The starting design is an 81-residue minibinder that lies along the strands and loops of a bacterial Rieske domain-containing protein.

Target sequence: MKLLTEDATLVCAHELGLVGIVPTQSFVTVNGRRVLVETNPEQRPIVGCPNAGPAIKPCTSTLAVKHGYSSWIKIGGKRVCLDSVTGLTDGTPPGTVLYKVRQPGQLFVEER

Starting binder sequence: RRLSLRYLERYRRRARRRGRRGALSLEAYFSPEKVRRFIARVRRAGVRVVRRPSPNRVVVEVVSSRDANAFFEAFAAVEAQ

Modelled complex:
């Protein structure tokens, strides 16, 4: 599983909703890009989800991460994000729509 | 649970063909005192310090999985102090 950096791409399950990431730590970089840590994917805006209709709320926000924080590496007391990061969005049907990592931002450093 | 480096050899070859170093770099930021402790730990583990952009910042070259593991282990040890 690859570590995420600030230029990672996270998307809703509908593939077109992009999660707006703001990195929160500046202590460690990989090739000049800040490593993403715990809560960086959570409660973030999603823009461009096409799953909309009269009774259908599009994905507009990420909820808590369900999986994908490292149990091994911490930076500033916060667990590092891996490319296995996933959690629910606020989209319809509630409790069913996930977000996921499309691209990790770097391809070199993996946790096994 | 160790870190591994994927595609590093391919990356280094590609970068060298373009006249670049091809080294993966990891950077740590600390207070100047903690930077000194961090440098001592990574050098003891055989990791090469290649740049000090400021008293607070240290850049190491990573050429193997051992270097990557040593970096994060040293970071965790110094951060906890």
């Amino acid at each position: 599983m690859k570590l995420l950096t600030e230029d990672a791409t996270l998307v809703c399950a509908h593939e077109l909703g992009l999660v707006g990431i703001v990195p929160t730590q500046s202590f460690v970089t990989v090739n000049g890009r800040r490593v993403l840590v715990e809560t960086n994917p959570e409660q973030r805006p999603i823009v461009g989800c096409p799953n909309a209709g009269p009774a259908i709320k599009p994905c507009t926000s990420t909820l808590a991460v369900k999986h994908g924080y490292s149990s091994w590496i911490k930076i500033g007391g916060k667990r590092v994000c891996l490319d296995s990061v996933t959690g629910l969005t606020d989209g319809t049907p509630p409790g069913t729509v996930l977000y996921k990592v499309r691209q990790p931002g770097q391809l070199f450093v993996e946790e096994r | 649970r160790r870190l591994s480096l994927r595609y590093l050899e391919r990356y280094r070859r590609r970068a060298r063909r373009r006249g670049r170093r091809g080294a993966l770099s990891l950077e740590a930021y600390f207070s100047p005192e903690k930077v000194r402790r961090f440098i001592a730990r990574v050098r003891r583990a055989g990791v090469r310090v290649v740049r000090r952009p400021s008293p607070n910042r240290v850049v190491v070259e990573v050429v193997s999985s051992r270097d990557a593991n040593a970096f994060f282990e040293a970071f965790a040890a110094v951060e906890a102090q």

All structures and binding changes described here are computational predictions, unconfirmed by measurement.

The binder's first strand pairs with the target through backbone hydrogen bonds, from S25, E27 and Y29 to target N31, T29 and F27. Its N-terminal segment follows the target's C-terminus in the same way, with R2, S4 and R6 bonded to target R112, E110 and F108. Around these pairings, binder Y11 and L24 lie against target F108, while F71, F72 and F75 of the third helix cover a hydrophobic patch around target V28. This design is the current lead at the outset.

The S4E/E79F variant is dropped, as it is predicted to bind far worse. In the lead, loop residue S4 pairs with the backbone of target E110, and E79 hydrogen-bonds to the backbone of target G76. The variant cannot be placed reliably. Phenylalanine has no side-chain group to make the G76 bond, and a glutamate beside target E110 may be repelled, so either edit could be responsible.

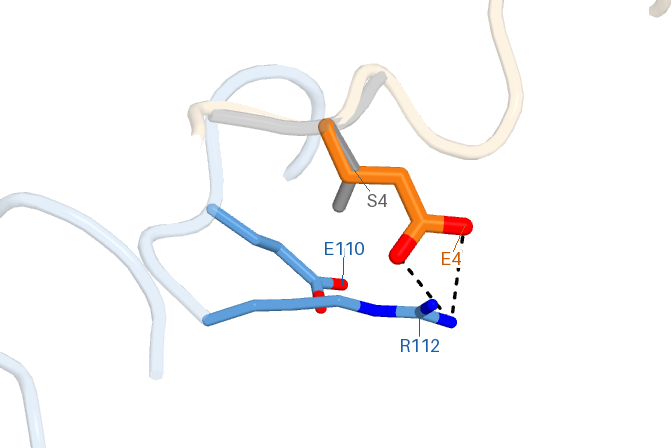
The S4E edit beside target E110 and R112, with the old side chain gray, the new one orange and target residues blue. These views use one predicted model apiece and draw its polar contacts as dashes; the discussion ignores those that don't recur across predictions.

By the model's reckoning, R2N/E27Y is a far weaker binder than the current lead. Both original residues engage the target through backbone atoms, R2 with target R112 and E27 with target T29. The replacements could in principle keep those bonds, yet no dependable pose emerges, which suggests that at least one of the charged side chains also matters.

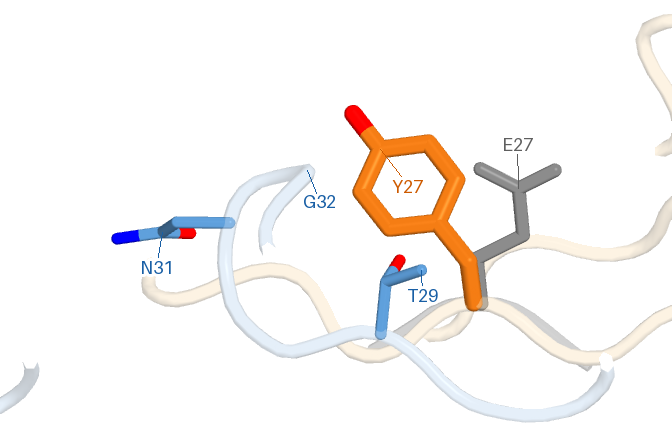
The E27Y edit with target T29, N31 and G32.

Against the target, R6Y/E27Y is predicted to perform far worse than the current lead. Y27 keeps the strand's bond to target T29 and adds packing on T29 and N31, while binder S4 comes to touch target R112. Y6, however, holds no stable contact, whereas R6 bonds to the backbone of target F108 and forms a salt bridge with E110 as it rests against it. That loss plausibly outweighs the new packing, although Y27 may carry a cost of its own.

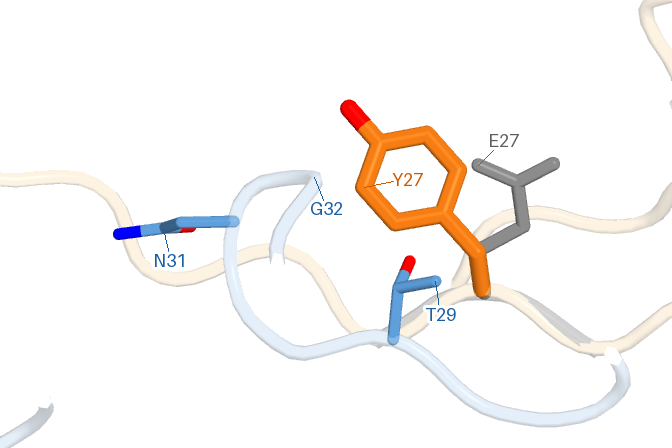
Binder position 27, changed from glutamate to tyrosine, near target T29, N31 and G32.

The L3D/R6L variant is set aside, with far poorer predicted binding. In the lead, binder L3 nestles among target I73, V109 and E111, and R6 pairs its charge with target E110. The variant finds no convincing position. Aspartate would bring a charge into a largely nonpolar site beside a glutamate, and leucine cannot form the salt bridge.

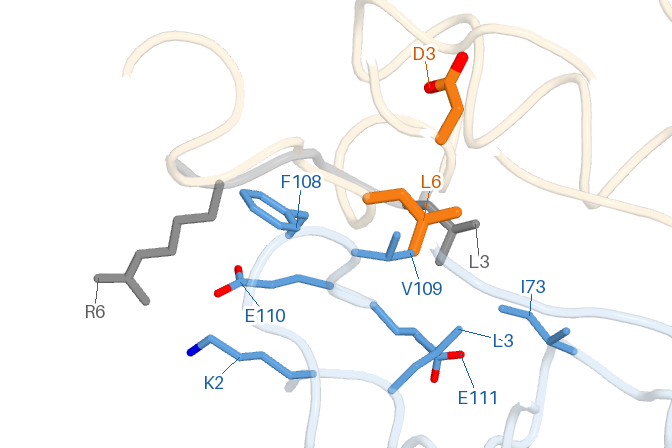
R6L and L3D laid onto the earlier design's pose, with target K2, L3, I73 and F108 to E111.

The model rates L26P a far weaker binder than the current lead. L26 sits in the paired strand and touches target V30, and with proline there the complex is no longer well defined. Proline lacks an amide hydrogen and restricts the backbone, so it probably distorts the strand that presents binder S25 and E27 to the target.

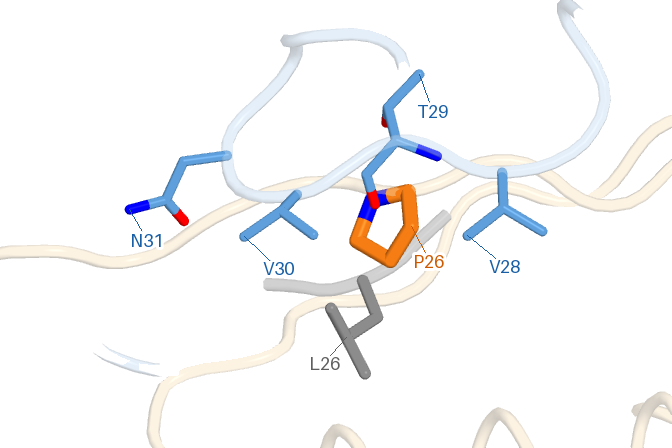
L26P laid onto the earlier design's pose, beside target V28, T29, V30 and N31.

In the prediction, A23P performs better than the current lead, and the edit is carried forward. A23, in the loop just before the strand, only grazes target N31. P23 hydrogen-bonds to that residue through its backbone and sets its ring against target F108. Binder L24 also reaches target V109, and S4 meets target R112. Proline's rigidity seems to suit this loop, where it may steady the approach to the strand without interrupting the pairing.

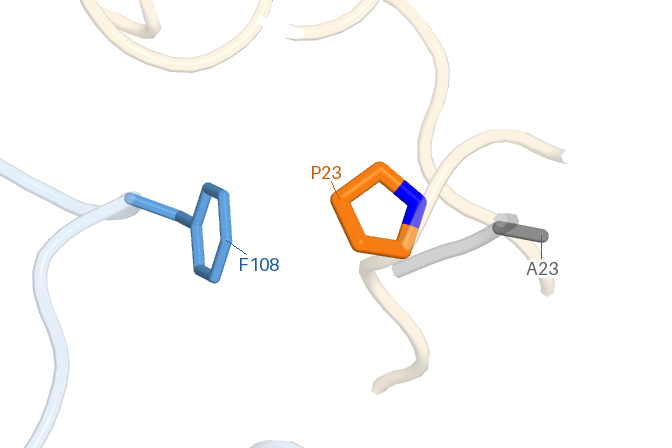
The A23P edit next to target F108.

The L8Y/L26V variant is a keeper, predicted to bind better, and both edits enter the current lead. In the first helix, L8 scarcely reaches target F108, whereas Y8 lies against it. On the strand, V26 trades leucine's packing on target V30 for glancing contact with V28, T29 and V30. The gain could come from the meeting of aromatic rings, from valine's preference for strand conformations, or from both.

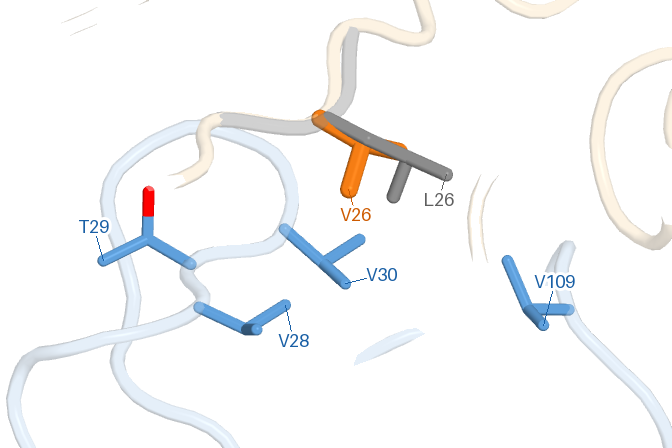
The L26V edit with target V28, T29, V30 and V109.

By the model's estimate, L24I/F71V is a far weaker binder than the current lead. L24 spans target F108 and V109, and F71 covers target V28, but the variant has no trustworthy placement. Both replacements are hydrophobic, so shape is the likelier problem: isoleucine branches closer to the backbone than leucine, and valine has much less reach than phenylalanine.

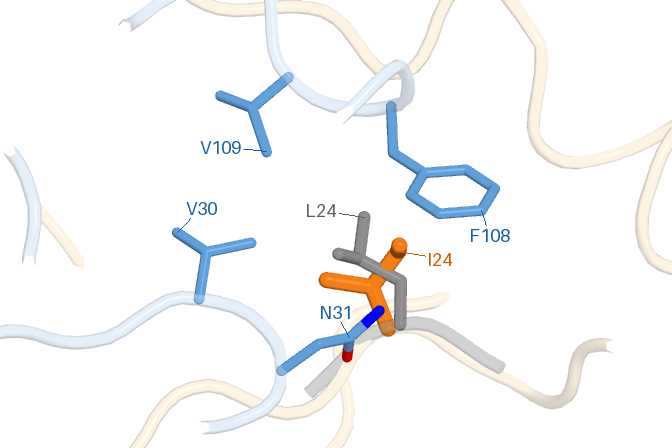
The L24I edit among target V30, N31, F108 and V109.

Against the target, L24V is computed to perform far worse than the current lead. V24 still touches target F108 but loses V109, and the binder shifts. Binder P23 and S25 give up hydrogen bonds to target N31, and binder L3 leaves target E111. This single edit suggests that leucine's length and shape help to seat both the strand and the N-terminal loop.

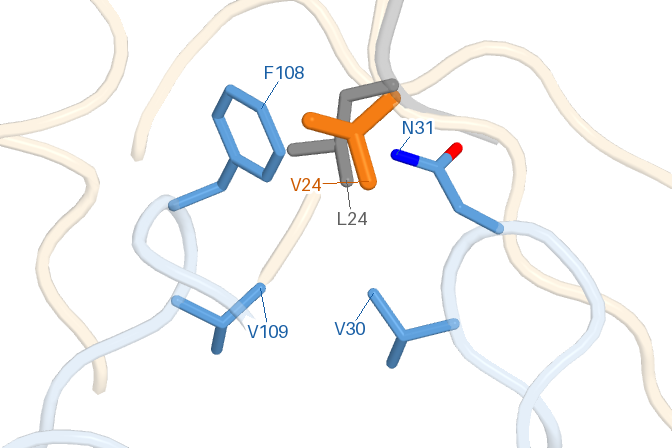
The L24V edit among target V30, N31, F108 and V109.

The R2Q/N69Y variant is discarded, with far worse binding expected. In the current lead, R2 lies against target W72, which N69 of the third helix only brushes. Y69 takes up contact with that ring, while Q2 retains just the backbone bond to target R112. Elsewhere, binder L3, Y8 and P23 lose their holds on target V109, F108 and N31, respectively. The new aromatic contact apparently does not repay these losses.

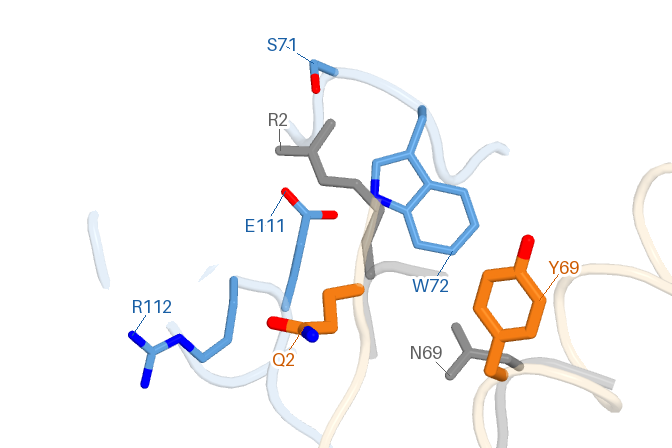
R2Q and N69Y with target S71, W72, E111 and R112.

The model judges Y7F/V26S a far weaker binder than the current lead. Y7 of the first helix rests on target L107 and F108, and V26 lightly touches the target strand. No reliable arrangement is found for the variant. Serine is more polar than valine and favors strands less, and phenylalanine lacks the tyrosine hydroxyl, but the two effects cannot be separated.

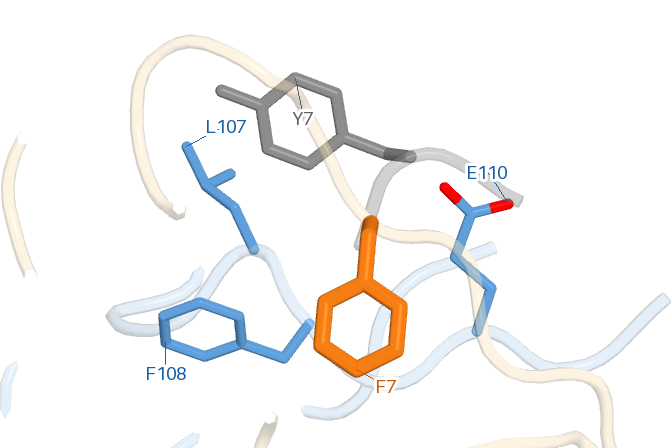
The Y7F edit near target L107, F108 and E110.

The S4T variant performs far worse than the current lead in the prediction. T4 keeps the backbone bond to target E110, and its neighbors gain contacts, L5 with target F108 and R6 with target F108 and E110. However, binder Y8 leaves target F108, L24 leaves V109, and S25 loses a hydrogen bond to N31. Threonine's branching may reseat the loop at the expense of the remaining interface, though the contacts do not explain so large a decline.

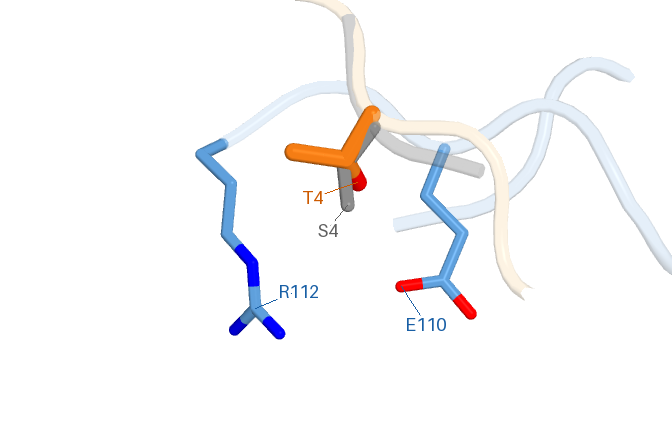
The S4T edit beside target E110 and R112.

The E79R variant is dropped, since its modelled binding is far worse. E79 ties the third helix to the backbone of target G76, and with arginine there the binder's position becomes uncertain. A carboxylate can accept a hydrogen bond from a backbone amide, whereas the longer, positive arginine side chain is a donor. The site therefore appears to call for an acceptor, which the earlier phenylalanine also lacks.

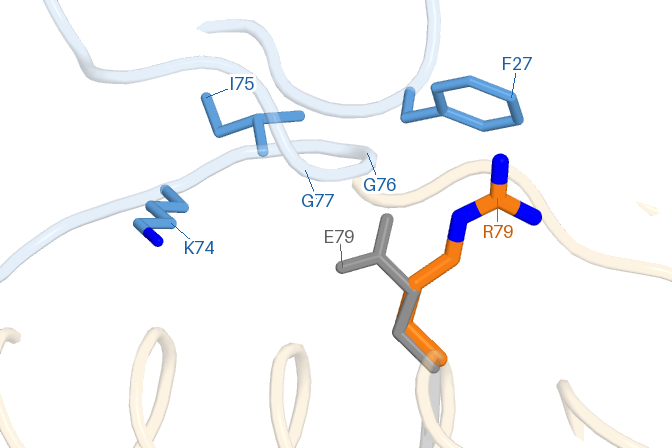
The E79R edit with target F27, K74, I75, G76 and G77.

By the model's reckoning, Y7V/E27V binds far more weakly than the current lead. Y7 contacts target L107 and F108, and E27 pairs with target T29, while the variant yields no credible pose. Valine at position 7 is probably too short to replace the ring, and removing the acid at position 27 may add to the penalty.

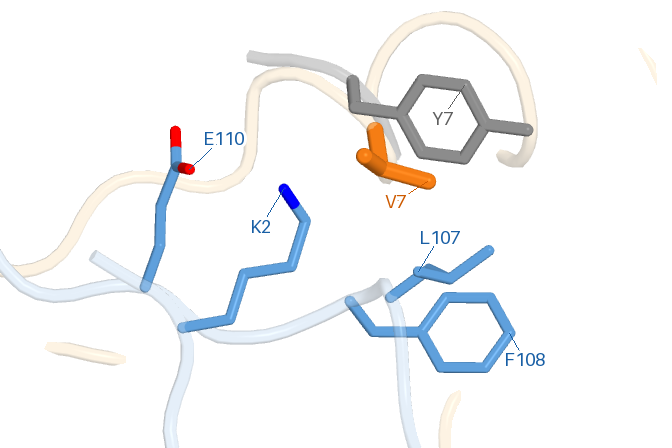
The Y7V edit near target K2, L107, F108 and E110.

Against the target, S25F/E27D is predicted to perform better than the current lead, and both edits are retained. F25 preserves the backbone bonds to target N31 but gives up the one made by the serine hydroxyl, and D27 pairs with target T29 as E27 does. Binder L3 and L24 lose contact with target V109, and P23 loses its bond to N31. The contacts thus do not account for the gain, and neither edit can be credited alone.

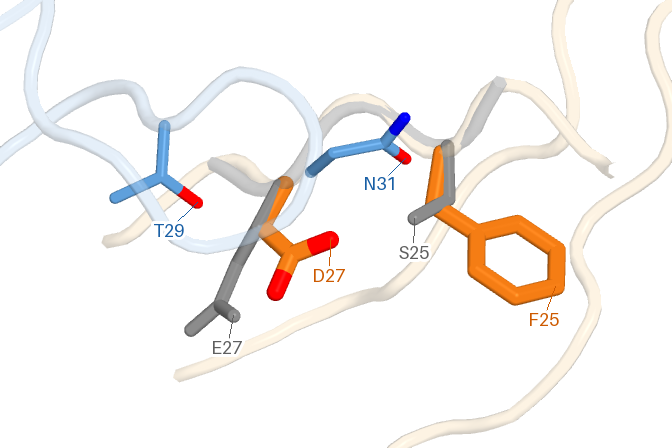
S25F and E27D opposite target T29 and N31.

The D27V variant is set aside, as it is computed to bind far worse. D27 bonds to target T29 only through its backbone, yet the valine variant cannot be positioned with confidence. Because valine normally suits a strand, this isolated edit points to a preference for an acidic or at least strongly polar side chain, in keeping with the other variants at position 27.

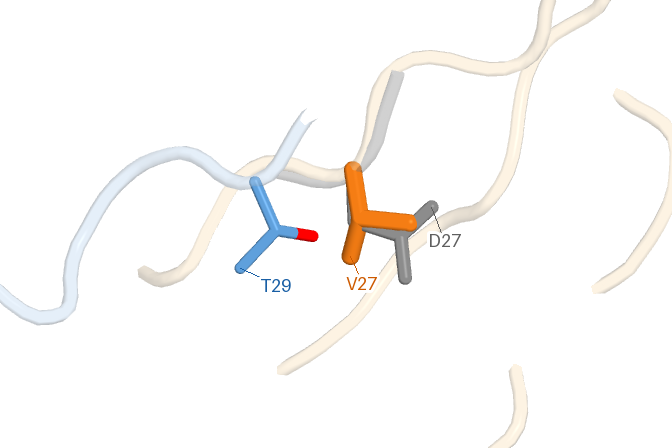
D27V laid onto the earlier design's pose, beside target T29.

The model rates F71W a far weaker binder than the current lead. F71 sits against target V28, and the tryptophan variant has no well-defined binding mode. The larger indole may crowd the junction between the third helix and the target. Valine at this position also belongs to a much weaker variant, albeit a paired one, so the site may be closely fitted to phenylalanine.

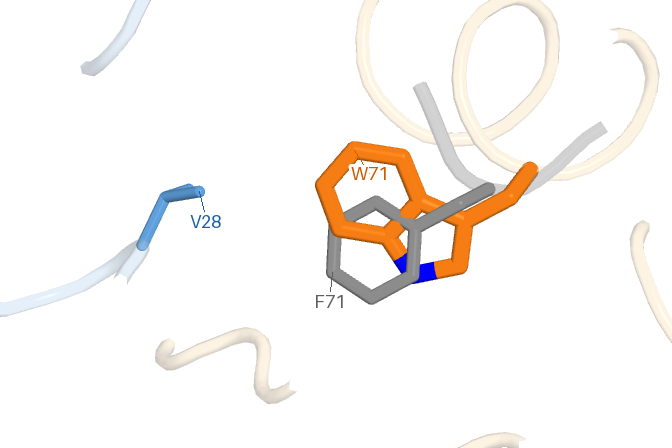
The F71W edit next to target V28.

In the prediction, R2Q/F30E performs far worse than the current lead. Q2 again keeps the bond to target R112 and loses W72, which binder R1 now touches. Loop position 30 has no lasting target contact as either phenylalanine or glutamate. Although binder P23 gains packing on target N31 and F108, L24 leaves F108 and F25 loses its backbone bonds to N31. One end of the strand seems to peel away, and either edit could contribute.

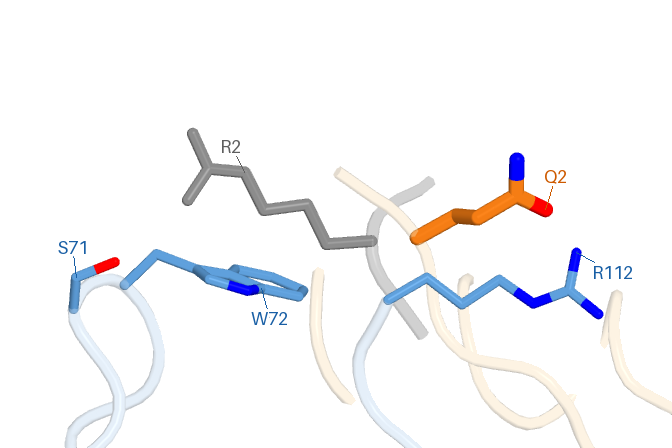
The R2Q edit with target S71, W72 and R112.

The R2A/F25S variant is dropped, with far worse predicted binding. Backbone bonds to target R112 and N31 persist, but A2 cannot reach target W72. Binder R1, L3 and V26 gain contacts with target W72, V109 and V30, respectively, without making up the difference. Every replacement of R2 accompanies a large decline, suggesting that arginine against the indole is valuable, perhaps as a cation–π interaction. None is tested alone, however, and here the loss of F25 may matter too.

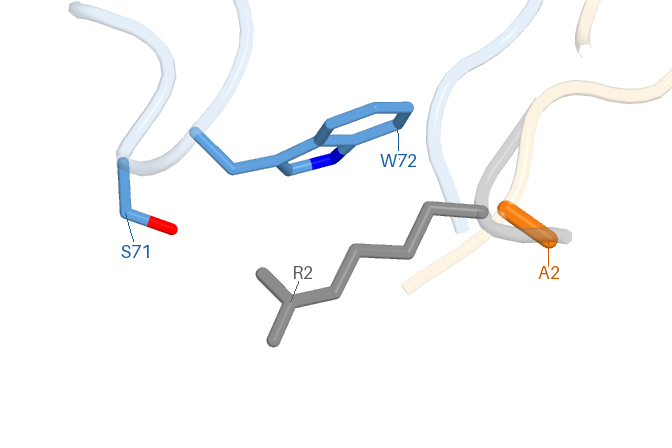
The R2A edit beside target S71 and W72.

The best design overall carries L8Y/A23P/S25F/L26V/E27D. It is predicted to bind far better than the starting design, and its interface is modelled with confidence.

Final binder sequence: RRLSLRYYERYRRRARRRGRRGPLFVDAYFSPEKVRRFIARVRRAGVRVVRRPSPNRVVVEVVSSRDANAFFEAFAAVEAQ

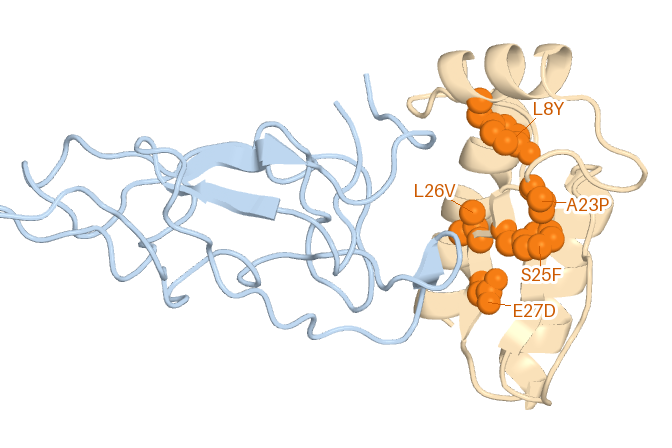
The final complex, with the target pale blue, the binder pale orange and the side chains that differ from the start as orange spheres.

For this target, the predictions favor a binder that pairs its backbone with both the F27 to N31 segment and the C-terminus, and surrounds those pairings with closely fitted hydrophobic side chains. Target F108 is best served by tyrosines at binder positions 8 and 11 and by leucine at 24. The patch formed by target F27, V28, W72, I73 and I75 takes phenylalanines at binder positions 71, 72 and 75, with glutamate at 79 reaching the backbone of target G76. In the binder's N-terminal loop, the favored design keeps arginine at 2 against target W72, leucines at 3 and 5, and a small serine at 4. Proline suits position 23 just before the strand, and an acidic residue suits 27, while the support for Y8, F25 and V26 comes only from paired edits.

The predictions argue against proline within the binder's strand, β-branched residues at 4 and 24, valine at 27, a larger ring at 71 and loss of the acceptor at 79. Even conservative substitutions at several of these sites carry a large predicted cost, so side-chain shape appears to matter as much as chemical class.